The target is a type II toxin-antitoxin system RelE/ParE family toxin from Alphaproteobacteria.

Target sequence: MALPLVSSFSYYGESDAGAIKSDVKNTYDAGTSRLKARTLSRLKILAGLPRSQWHEGYFKKLSGACEGLWEIRFEADNVQQRPLGFHISDSEFVILYWAREKGDKFVPKKACEIALRRKAQVLNNGNLKHALWLALE

Starting nanobody, numbered sequentially: QVQLQESGGGLVQPGGSLRLSCAASGSTFSFPIMGWYRQAPGKQRELVAAINNIGGTKYADSVKGRFTISRDNAKNTVYLQMNSLKPEDTAVYYCTAFSLRTLERYWGQGTQVTVSS

Modelled complex:
Amino acid sequence: MALPLVSSFSYYGESDAGAIKSDVKNTYDAGTSRLKARTLSRLKILAGLPRSQWHEGYFKKLSGACEGLWEIRFEADNVQQRPLGFHISDSEFVILYWAREKGDKFVPKKACEIALRRKAQVLNNGNLKHALWLALE
Amino acid sequence: QVQLQESGGGLVQPGGSLRLSCAASGSTFSFPIMGWYRQAPGKQRELVAAINNIGGTKYADSVKGRFTISRDNAKNTVYLQMNSLKPEDTAVYYCTAFSLRTLERYWGQGTQVTVSS
């Protein structure tokens, strides 16, 4: 049985006084047109391919200390962008932490630890993920 | 060629209800996000409601509790149930859909909603 295509994207965020606080969302919103365009291009590929056809050039299933996470891979503004996330369902991917990579190491070094902690939090509390409303404003 | 066609607008008295529909045609792909914007004369177009393909919804503060967005994914159709309508809701309502396939946001031609005694 083939897995359904990812059709929805969400991001990690906490609520504070009715507002969403999210370093993931802030990174996207504050990004250049180039960062946003390349993010959308990768999400387009994710949504267009079965998970079995995801390739390491664009998406990588992580292992070891980062087991349980995927990384989305692209360059924008001379920075290797590495949003980290996981599939919360067959059709929904949650971006947990917006990491970067220098010299084959995540920046910050604890990126996977942070993302894995957020994964556990989201699985326990659906109020810690929020729909990414692409192209709405 | 994707086309969005709105229907269900009209004239209604304050406190009344209307149900808008918007059908997408000309594509074989679904839209991860569909929604409604509105524009009153002399004002900027504003988001009213949006829905994703897993039931997540978003509403403008001015319509929360009164409007409900829903969708039928099999028909590529989005609906807006508008209850407790106020004169301030008078506007042209536009359907919108976003496609990750084309990276484009599509717009309907709009349907007029007028709330007046």
């Amino acid at each position: 049985m083939a897995l359904p295509l990812v059709s929805s994207f969400s991001y990690y965020g906490e609520s504070d006084a009715g507002a969403i606080k999210s370093d993931v969302k802030n990174t996207y919103d504050a990004g250049t047109s180039r960062l946003k365009a390349r993010t959308l291009s990768r999400l387009k590929i994710l949504a267009g391919l079965p998970r079995s056809q995801w390739h390491e050039g664009y998406f990588k299933k992580l292992s070891g200390a980062c087991e349980g996470l995927w990384e989305i891979r692209f360059e924008a503004d001379n920075v290797q962008q590495r949003p980290l996330g996981f599939h919360i369902s067959d059709s929904e991917f949650v971006i947990l932490y917006w990491a970067r990579e220098k010299g084959d190491k995540f920046v910050p070094k604890k990126a996977c630890e942070i993302a894995l902690r957020r994964k556990a939090q989201v699985l326990n509390n659906g109020n810690l993920k929020h729909a990414l409303w692409l192209a709405l404003e | 060629q994707v086309q969005l066609q709105e229907s269900g607008g009209g004239l209604v008295q304050p406190g009344g209800s209307l149900r808008l529909s918007c059908a997408a045609s000309g594509s074989t792909f679904s839209f991860p996000i569909m929604g409604w914007y509105r524009q009153a004369p002399g004002k900027q177009r504003e988001l009213v409601a949006a829905i994703n393909n897993i039931g997540g919804t978003k509403y403008a503060d001015s319509v929360k509790g009164r409007f409900t967005i829903s969708r039928d994914n099999a028909k590529n159709t989005v609906y807006l149930q508008m209850n407790s309508l106020k004169p301030e809701d008078t506007a042209v309502y536009y359907c919108t859909a976003f496609s990750l396939r084309t990276l484009e946001r599509y717009w309907g031609q709009g349907t007029q909603v007028t709330v007046s005694s």

All structures and binding outcomes here are computed predictions rather than measurements.

The first design is Lys58Ala/Leu100Trp. The binder's Lys58, in CDR2, rests on target Trp133, and its Leu100, in CDR3, on target Phe9, Leu43, Lys44 and Leu134. The predicted verdict is a large loss. No reliable binding pose emerges, so the cause cannot be traced to either substitution.

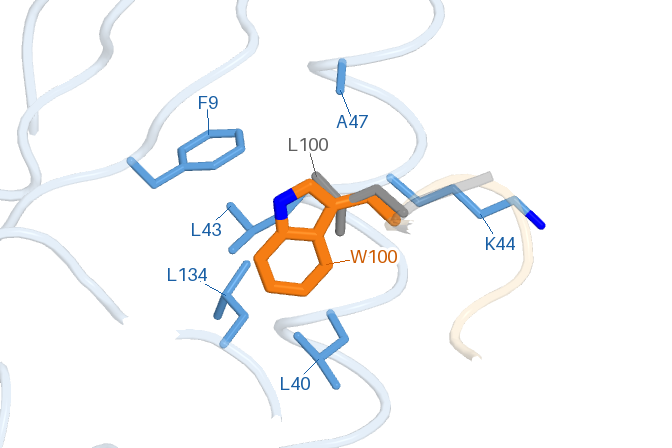
Leu100Trp laid onto the earlier pose near Phe9, Leu43, Lys44 and Leu134, with the old side chain gray, the new orange and target residues blue. Only one of the repeated predictions is pictured each time, with dashes for its possible hydrogen bonds; the text follows the consensus of the predictions, so the two can differ.

Gly56Asn replaces a CDR2 glycine that only grazes target Trp133. When it is introduced, predicted binding improves, and it is carried forward. Asn56 lies against target Ala131 and Trp133, probably covering surface that glycine, lacking a side chain, leaves open.

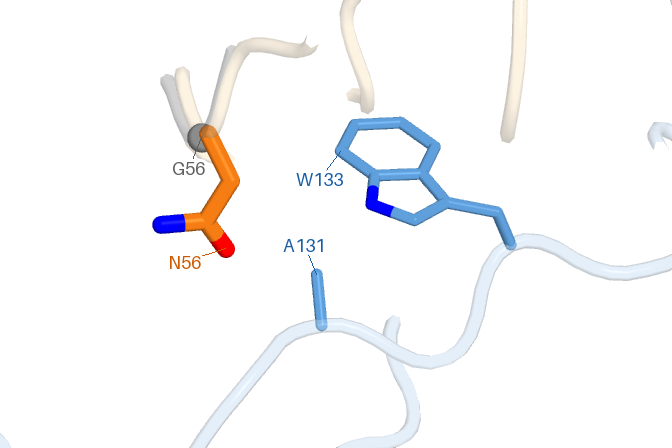
Gly56Asn beside target Ala131 and Trp133.

Ile33Leu/Lys58Met alters Ile33 in CDR1, which contacts target Trp133, Leu134 and Leu136, along with Lys58, also on Trp133. This binder is predicted to fall far short of the best design so far. Conservative as the substitutions look, its placement is too uncertain to show why.

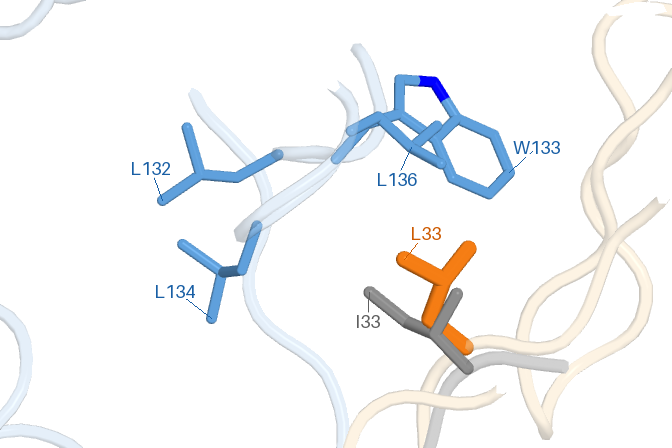
Ile33Leu near target Trp133, Leu134 and Leu136.

Ala50Val enlarges a CDR2 residue lying against target Trp133. Predicted affinity worsens sharply. Valine keeps that contact and adds target Leu136, but its branched side chain may crowd a space suited to a methyl group.

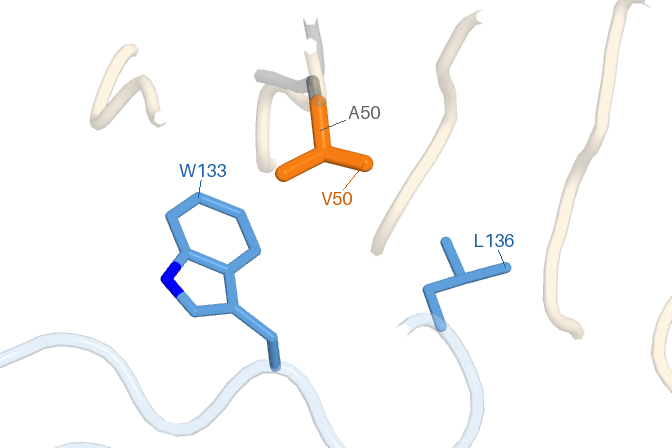
Ala50Val with target Trp133 and Leu136.

Ile33Phe/Asn53Tyr puts rings in place of Ile33, on the target's Trp133, Leu134 and Leu136, and CDR2's Asn53, which hydrogen-bonds to target Ser7. Modeling suggests a large loss of affinity. Phe33 retains only Trp133, while Tyr53 touches Ser7 and Ser91 without the hydrogen bond. Either loss could matter, and a new contact from framework Leu47 to target Leu136 does not compensate.

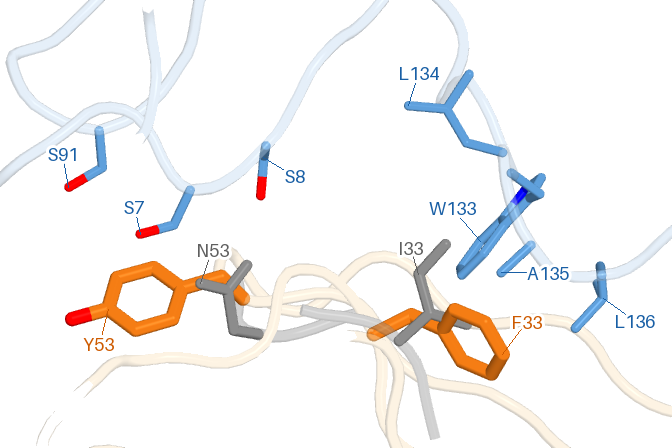
Ile33Phe/Asn53Tyr with target Ser7, Ser91, Trp133, Leu134 and Leu136.

Ile54Tyr changes a CDR2 residue that sits against target Ser8 and Glu92. The computed result is a heavy loss. The binder has no dependable pose; the ring may be too large for this site, though no contacts confirm that.

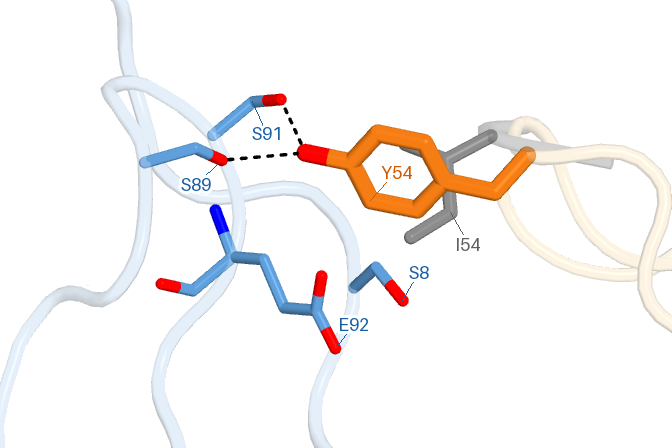
Ile54Tyr near target Ser8 and Glu92.

Ile33Tyr alone replaces the isoleucine on target Trp133, Leu134 and Leu136. With it, predicted binding weakens. Tyrosine reaches all three residues, so the contacts do not explain the decline; a flat, polar-tipped ring may fit this hydrophobic patch less well.

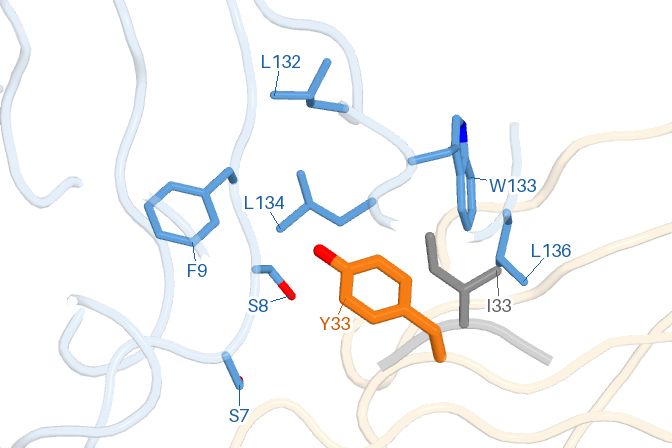
Ile33Tyr with target Trp133, Leu134 and Leu136.

Pro32Tyr/Leu100Pro changes CDR1's Pro32, which brushes target Ser7, and Leu100, now on target Phe9 and Leu134. The variant is predicted to underperform the best design so far. Tyr32 finds no lasting partner, and Pro100 trades its hydrophobic neighbors for Ser7. Binder residues 101 and 102 gain contacts while Ile33 and Ile54 lose some, suggesting a less favorable seating.

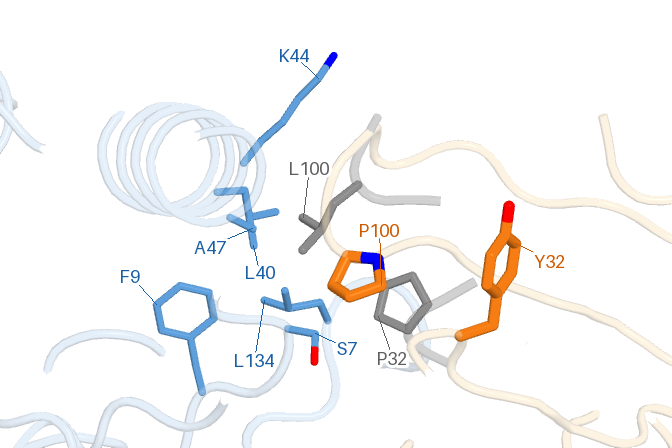
Pro32Tyr/Leu100Pro with target Ser7, Phe9 and Leu134.

Pro32Ser/Ile51Val alters two marginal residues: Pro32 skims target Ser7, and CDR2's Ile51 skims target Trp133. Predicted affinity improves, and both substitutions are kept. They remain marginal, and Ile33 even loses target Leu136, so the contacts leave the gain unexplained.

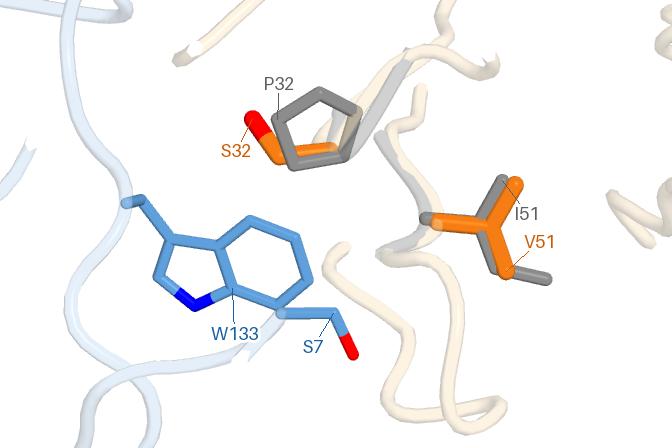
Pro32Ser/Ile51Val near target Ser7 and Trp133.

Asn56Asp/Ser99Ala changes Asn56, on target Ala131 and Trp133, and CDR3's Ser99, which has no stable contact. Modeling suggests that affinity is retained, and the pair is not adopted. Asp56 keeps both partners but brings a negative charge near target Glu92, while Ala99 stays out of contact. Added packing by Ile33 and Leu100 may offset the repulsion.

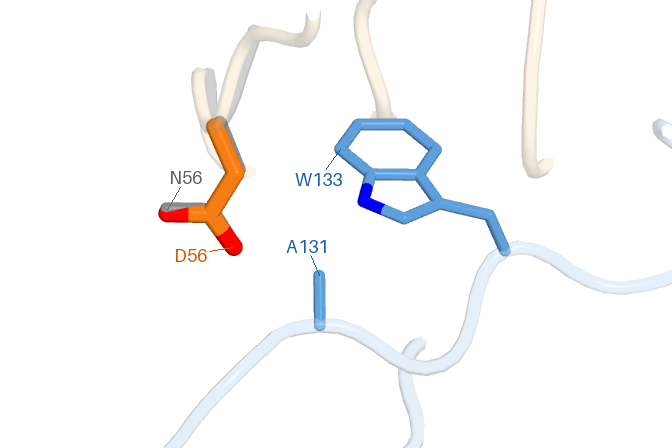
Asn56Asp beside target Ala131 and Trp133.

Asn52Val/Lys58Trp replaces two CDR2 residues on target Trp133; Asn52 also hydrogen-bonds to target Ser8, and Lys58 reaches target Leu136. The predicted verdict is a severe loss. No trustworthy pose results, as with the earlier Lys58 replacements, though each came with a second substitution.

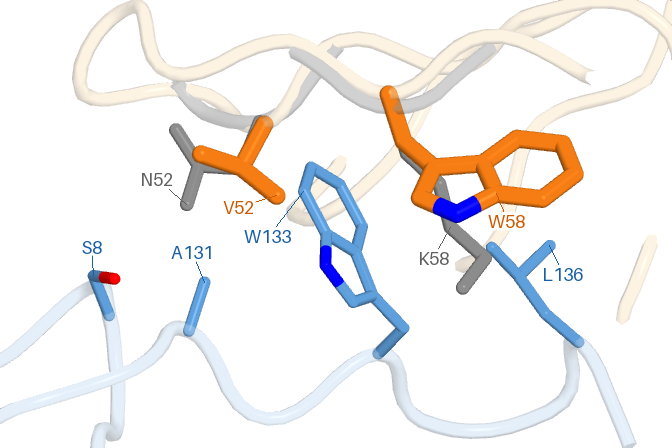
Asn52Val/Lys58Trp laid onto the earlier pose near target Ser8, Trp133 and Leu136.

Leu103Ala/Arg105Ile alters CDR3, where Leu103 meets target Leu40 and Lys44, and Arg105 hydrogen-bonds to the backbone of target Ala135 and touches Leu136. When these are introduced, modeled binding weakens. Ala103 keeps both partners, but Ile105 cannot donate a side-chain hydrogen bond and scarcely reaches the target. Asn53 also loses its bond to the Ser7 backbone, and these polar losses plausibly contribute.

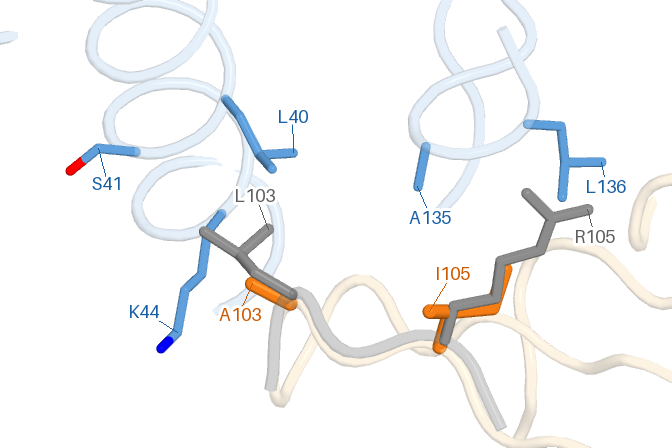
Leu103Ala/Arg105Ile with target Leu40, Lys44, Ala135 and Leu136.

Asn53Thr/Leu100Trp changes Asn53, hydrogen-bonded to target Ser7, and Leu100, here on target Phe9, Ala47 and Leu134. This binder is predicted to outperform the best design so far, and replaces it. Thr53 hydrogen-bonds to both Ser7 and Ser8, while Trp100 spreads over Phe9, Leu40, Leu43 and Leu132, and neighboring Arg101 gains target Leu5 and Ala47. Either substitution could be responsible. Tryptophan's fit here casts suspicion on Lys58Ala in the first design, although the backgrounds differ.

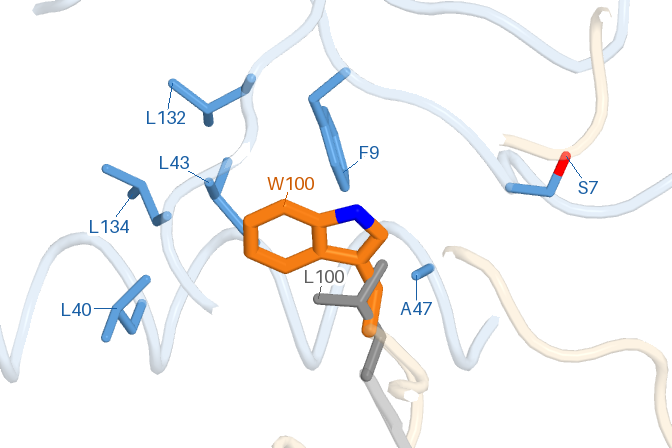
Leu100Trp among target Phe9, Leu40, Leu43 and Leu132.

Asn52His/Thr53Val replaces Asn52, on target Trp133, and Thr53, bonded to target Ser7 and Ser8. Predicted affinity drops steeply. Valine resembles threonine without the hydroxyl and loses both bonds. His52 gains contacts, including a hydrogen bond to the backbone of target Leu132, but may displace its neighbors: Ala50 leaves Trp133 and Asn56 leaves Ala131.

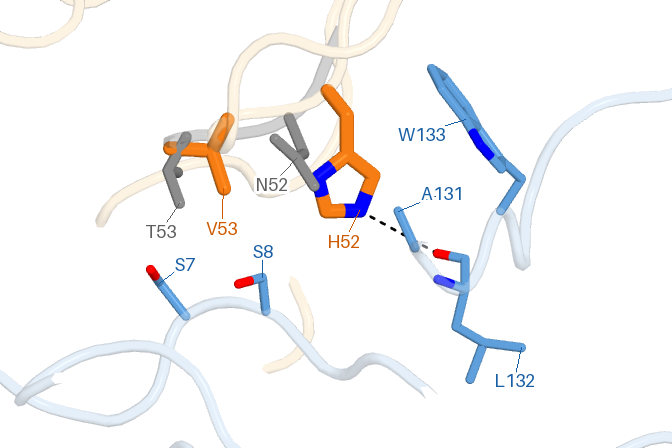
Asn52His/Thr53Val with target Ser7, Ser8, Leu132 and Trp133.

Leu103Ala, now alone, shortens the side chain on target Leu40 and Lys44. Modeling suggests that much affinity is lost. Ala103 keeps only Lys44, and Trp100 slips from target Leu132. Leucine probably helps seat CDR3 against the helix, and its removal may also have contributed to the milder loss alongside Arg105Ile.

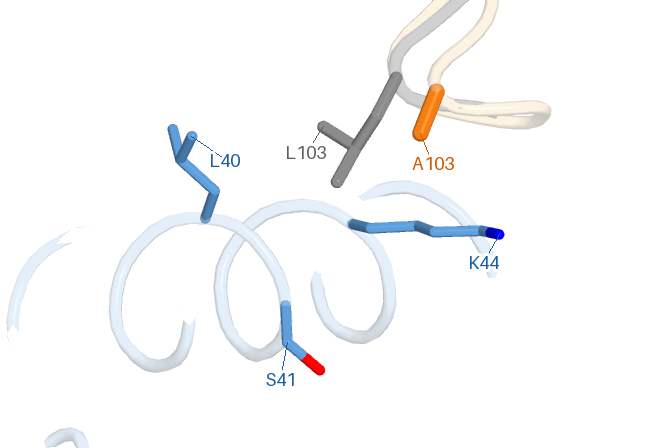
Leu103Ala beside target Leu40 and Lys44.

Val51Ile/Arg105Lys restores isoleucine at the fringe of target Trp133 and replaces the arginine on target Ala135 and Leu136. The predicted verdict is neutral, and neither is kept. Ile51 stays peripheral, while Lys105 gives up Leu136 but preserves the hydrogen bond to the Ala135 backbone, apparently the more useful interaction.

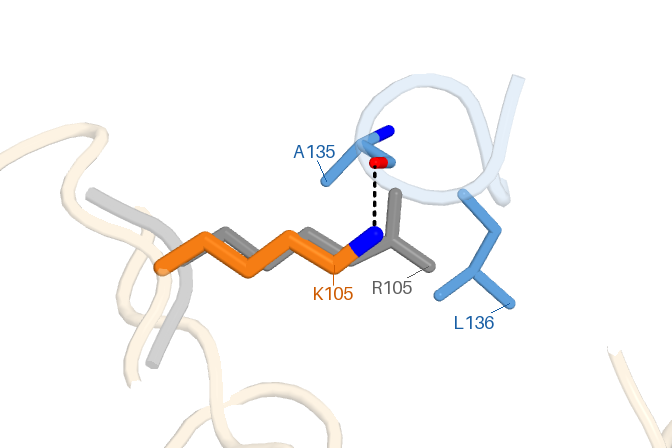
Arg105Lys with target Ala135 and Leu136.

Ile33Thr/Asn52Glu changes Ile33, on target Trp133 and Leu136, and Asn52, on Trp133. With both introduced, predicted binding is greatly weakened. The smaller, more polar Thr33 loses Leu136. Glu52 hydrogen-bonds to target Ser8, but Thr53 loses Ser7 and Asn56 loses Ala131, so a disturbed CDR2 may share the blame.

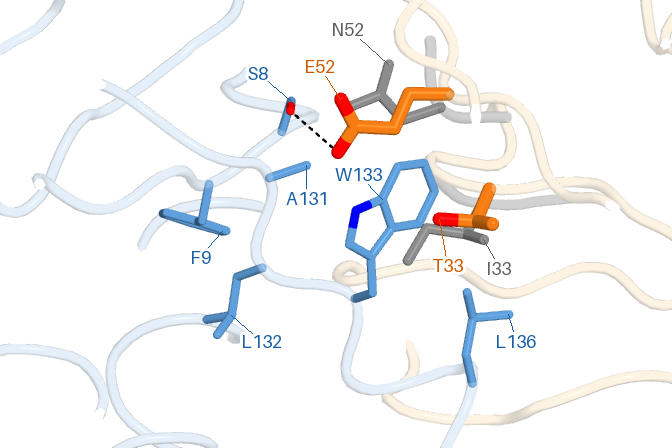
Ile33Thr/Asn52Glu with target Ser8, Trp133 and Leu136.

Thr57Val alters a CDR2 residue at the edge of target Trp133. This binder is predicted to perform like the best design so far, which stays in place. Valine is equally peripheral, suggesting that the hydroxyl matters little here.

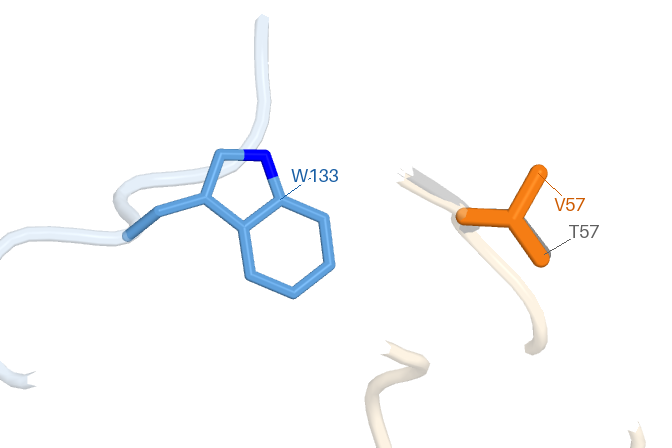
Thr57Val near target Trp133.

The best design overall carries Pro32Ser/Ile51Val/Asn53Thr/Gly56Asn/Leu100Trp, and is predicted to bind far better than the starting nanobody, with a confidently modeled interface.

Final sequence: QVQLQESGGGLVQPGGSLRLSCAASGSTFSFSIMGWYRQAPGKQRELVAAVNTIGNTKYADSVKGRFTISRDNAKNTVYLQMNSLKPEDTAVYYCTAFSWRTLERYWGQGTQVTVSS

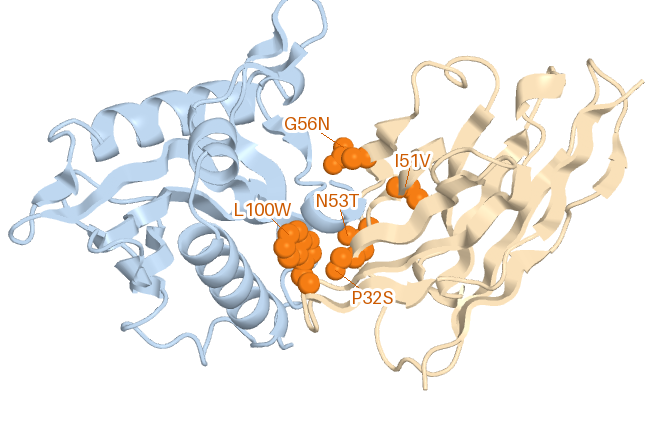
The final complex, with the target pale blue, the binder pale orange and side chains that differ from the start as orange spheres.

The predictions favor a close fit around target Trp133: isoleucine at binder position 33, a small alanine at 50, asparagine at 52, asparagine or perhaps aspartate at 56, and lysine at 58. The evidence for 52 and 58 comes only from paired substitutions. On the target's Ser7 and Ser8, they favor a compact hydrogen-bonding residue such as threonine at 53, with isoleucine beside it at 54.

In CDR3, the favored residues are hydrophobic: tryptophan at 100 against target Phe9, Leu40, Leu43 and Leu132, and leucine at 103 against Leu40 and Lys44. Arginine or lysine at 105 supplies a hydrogen bond to the Ala135 backbone, while framework Tyr37, never varied, bonds to that of Leu136. Positions 51, 57 and 99 appear to tolerate conservative changes.

The predictions disfavor rings at 33 and 54, added bulk at 50, a shortened side chain at 103, and designs that give up the hydrogen bonds at 53 or 105.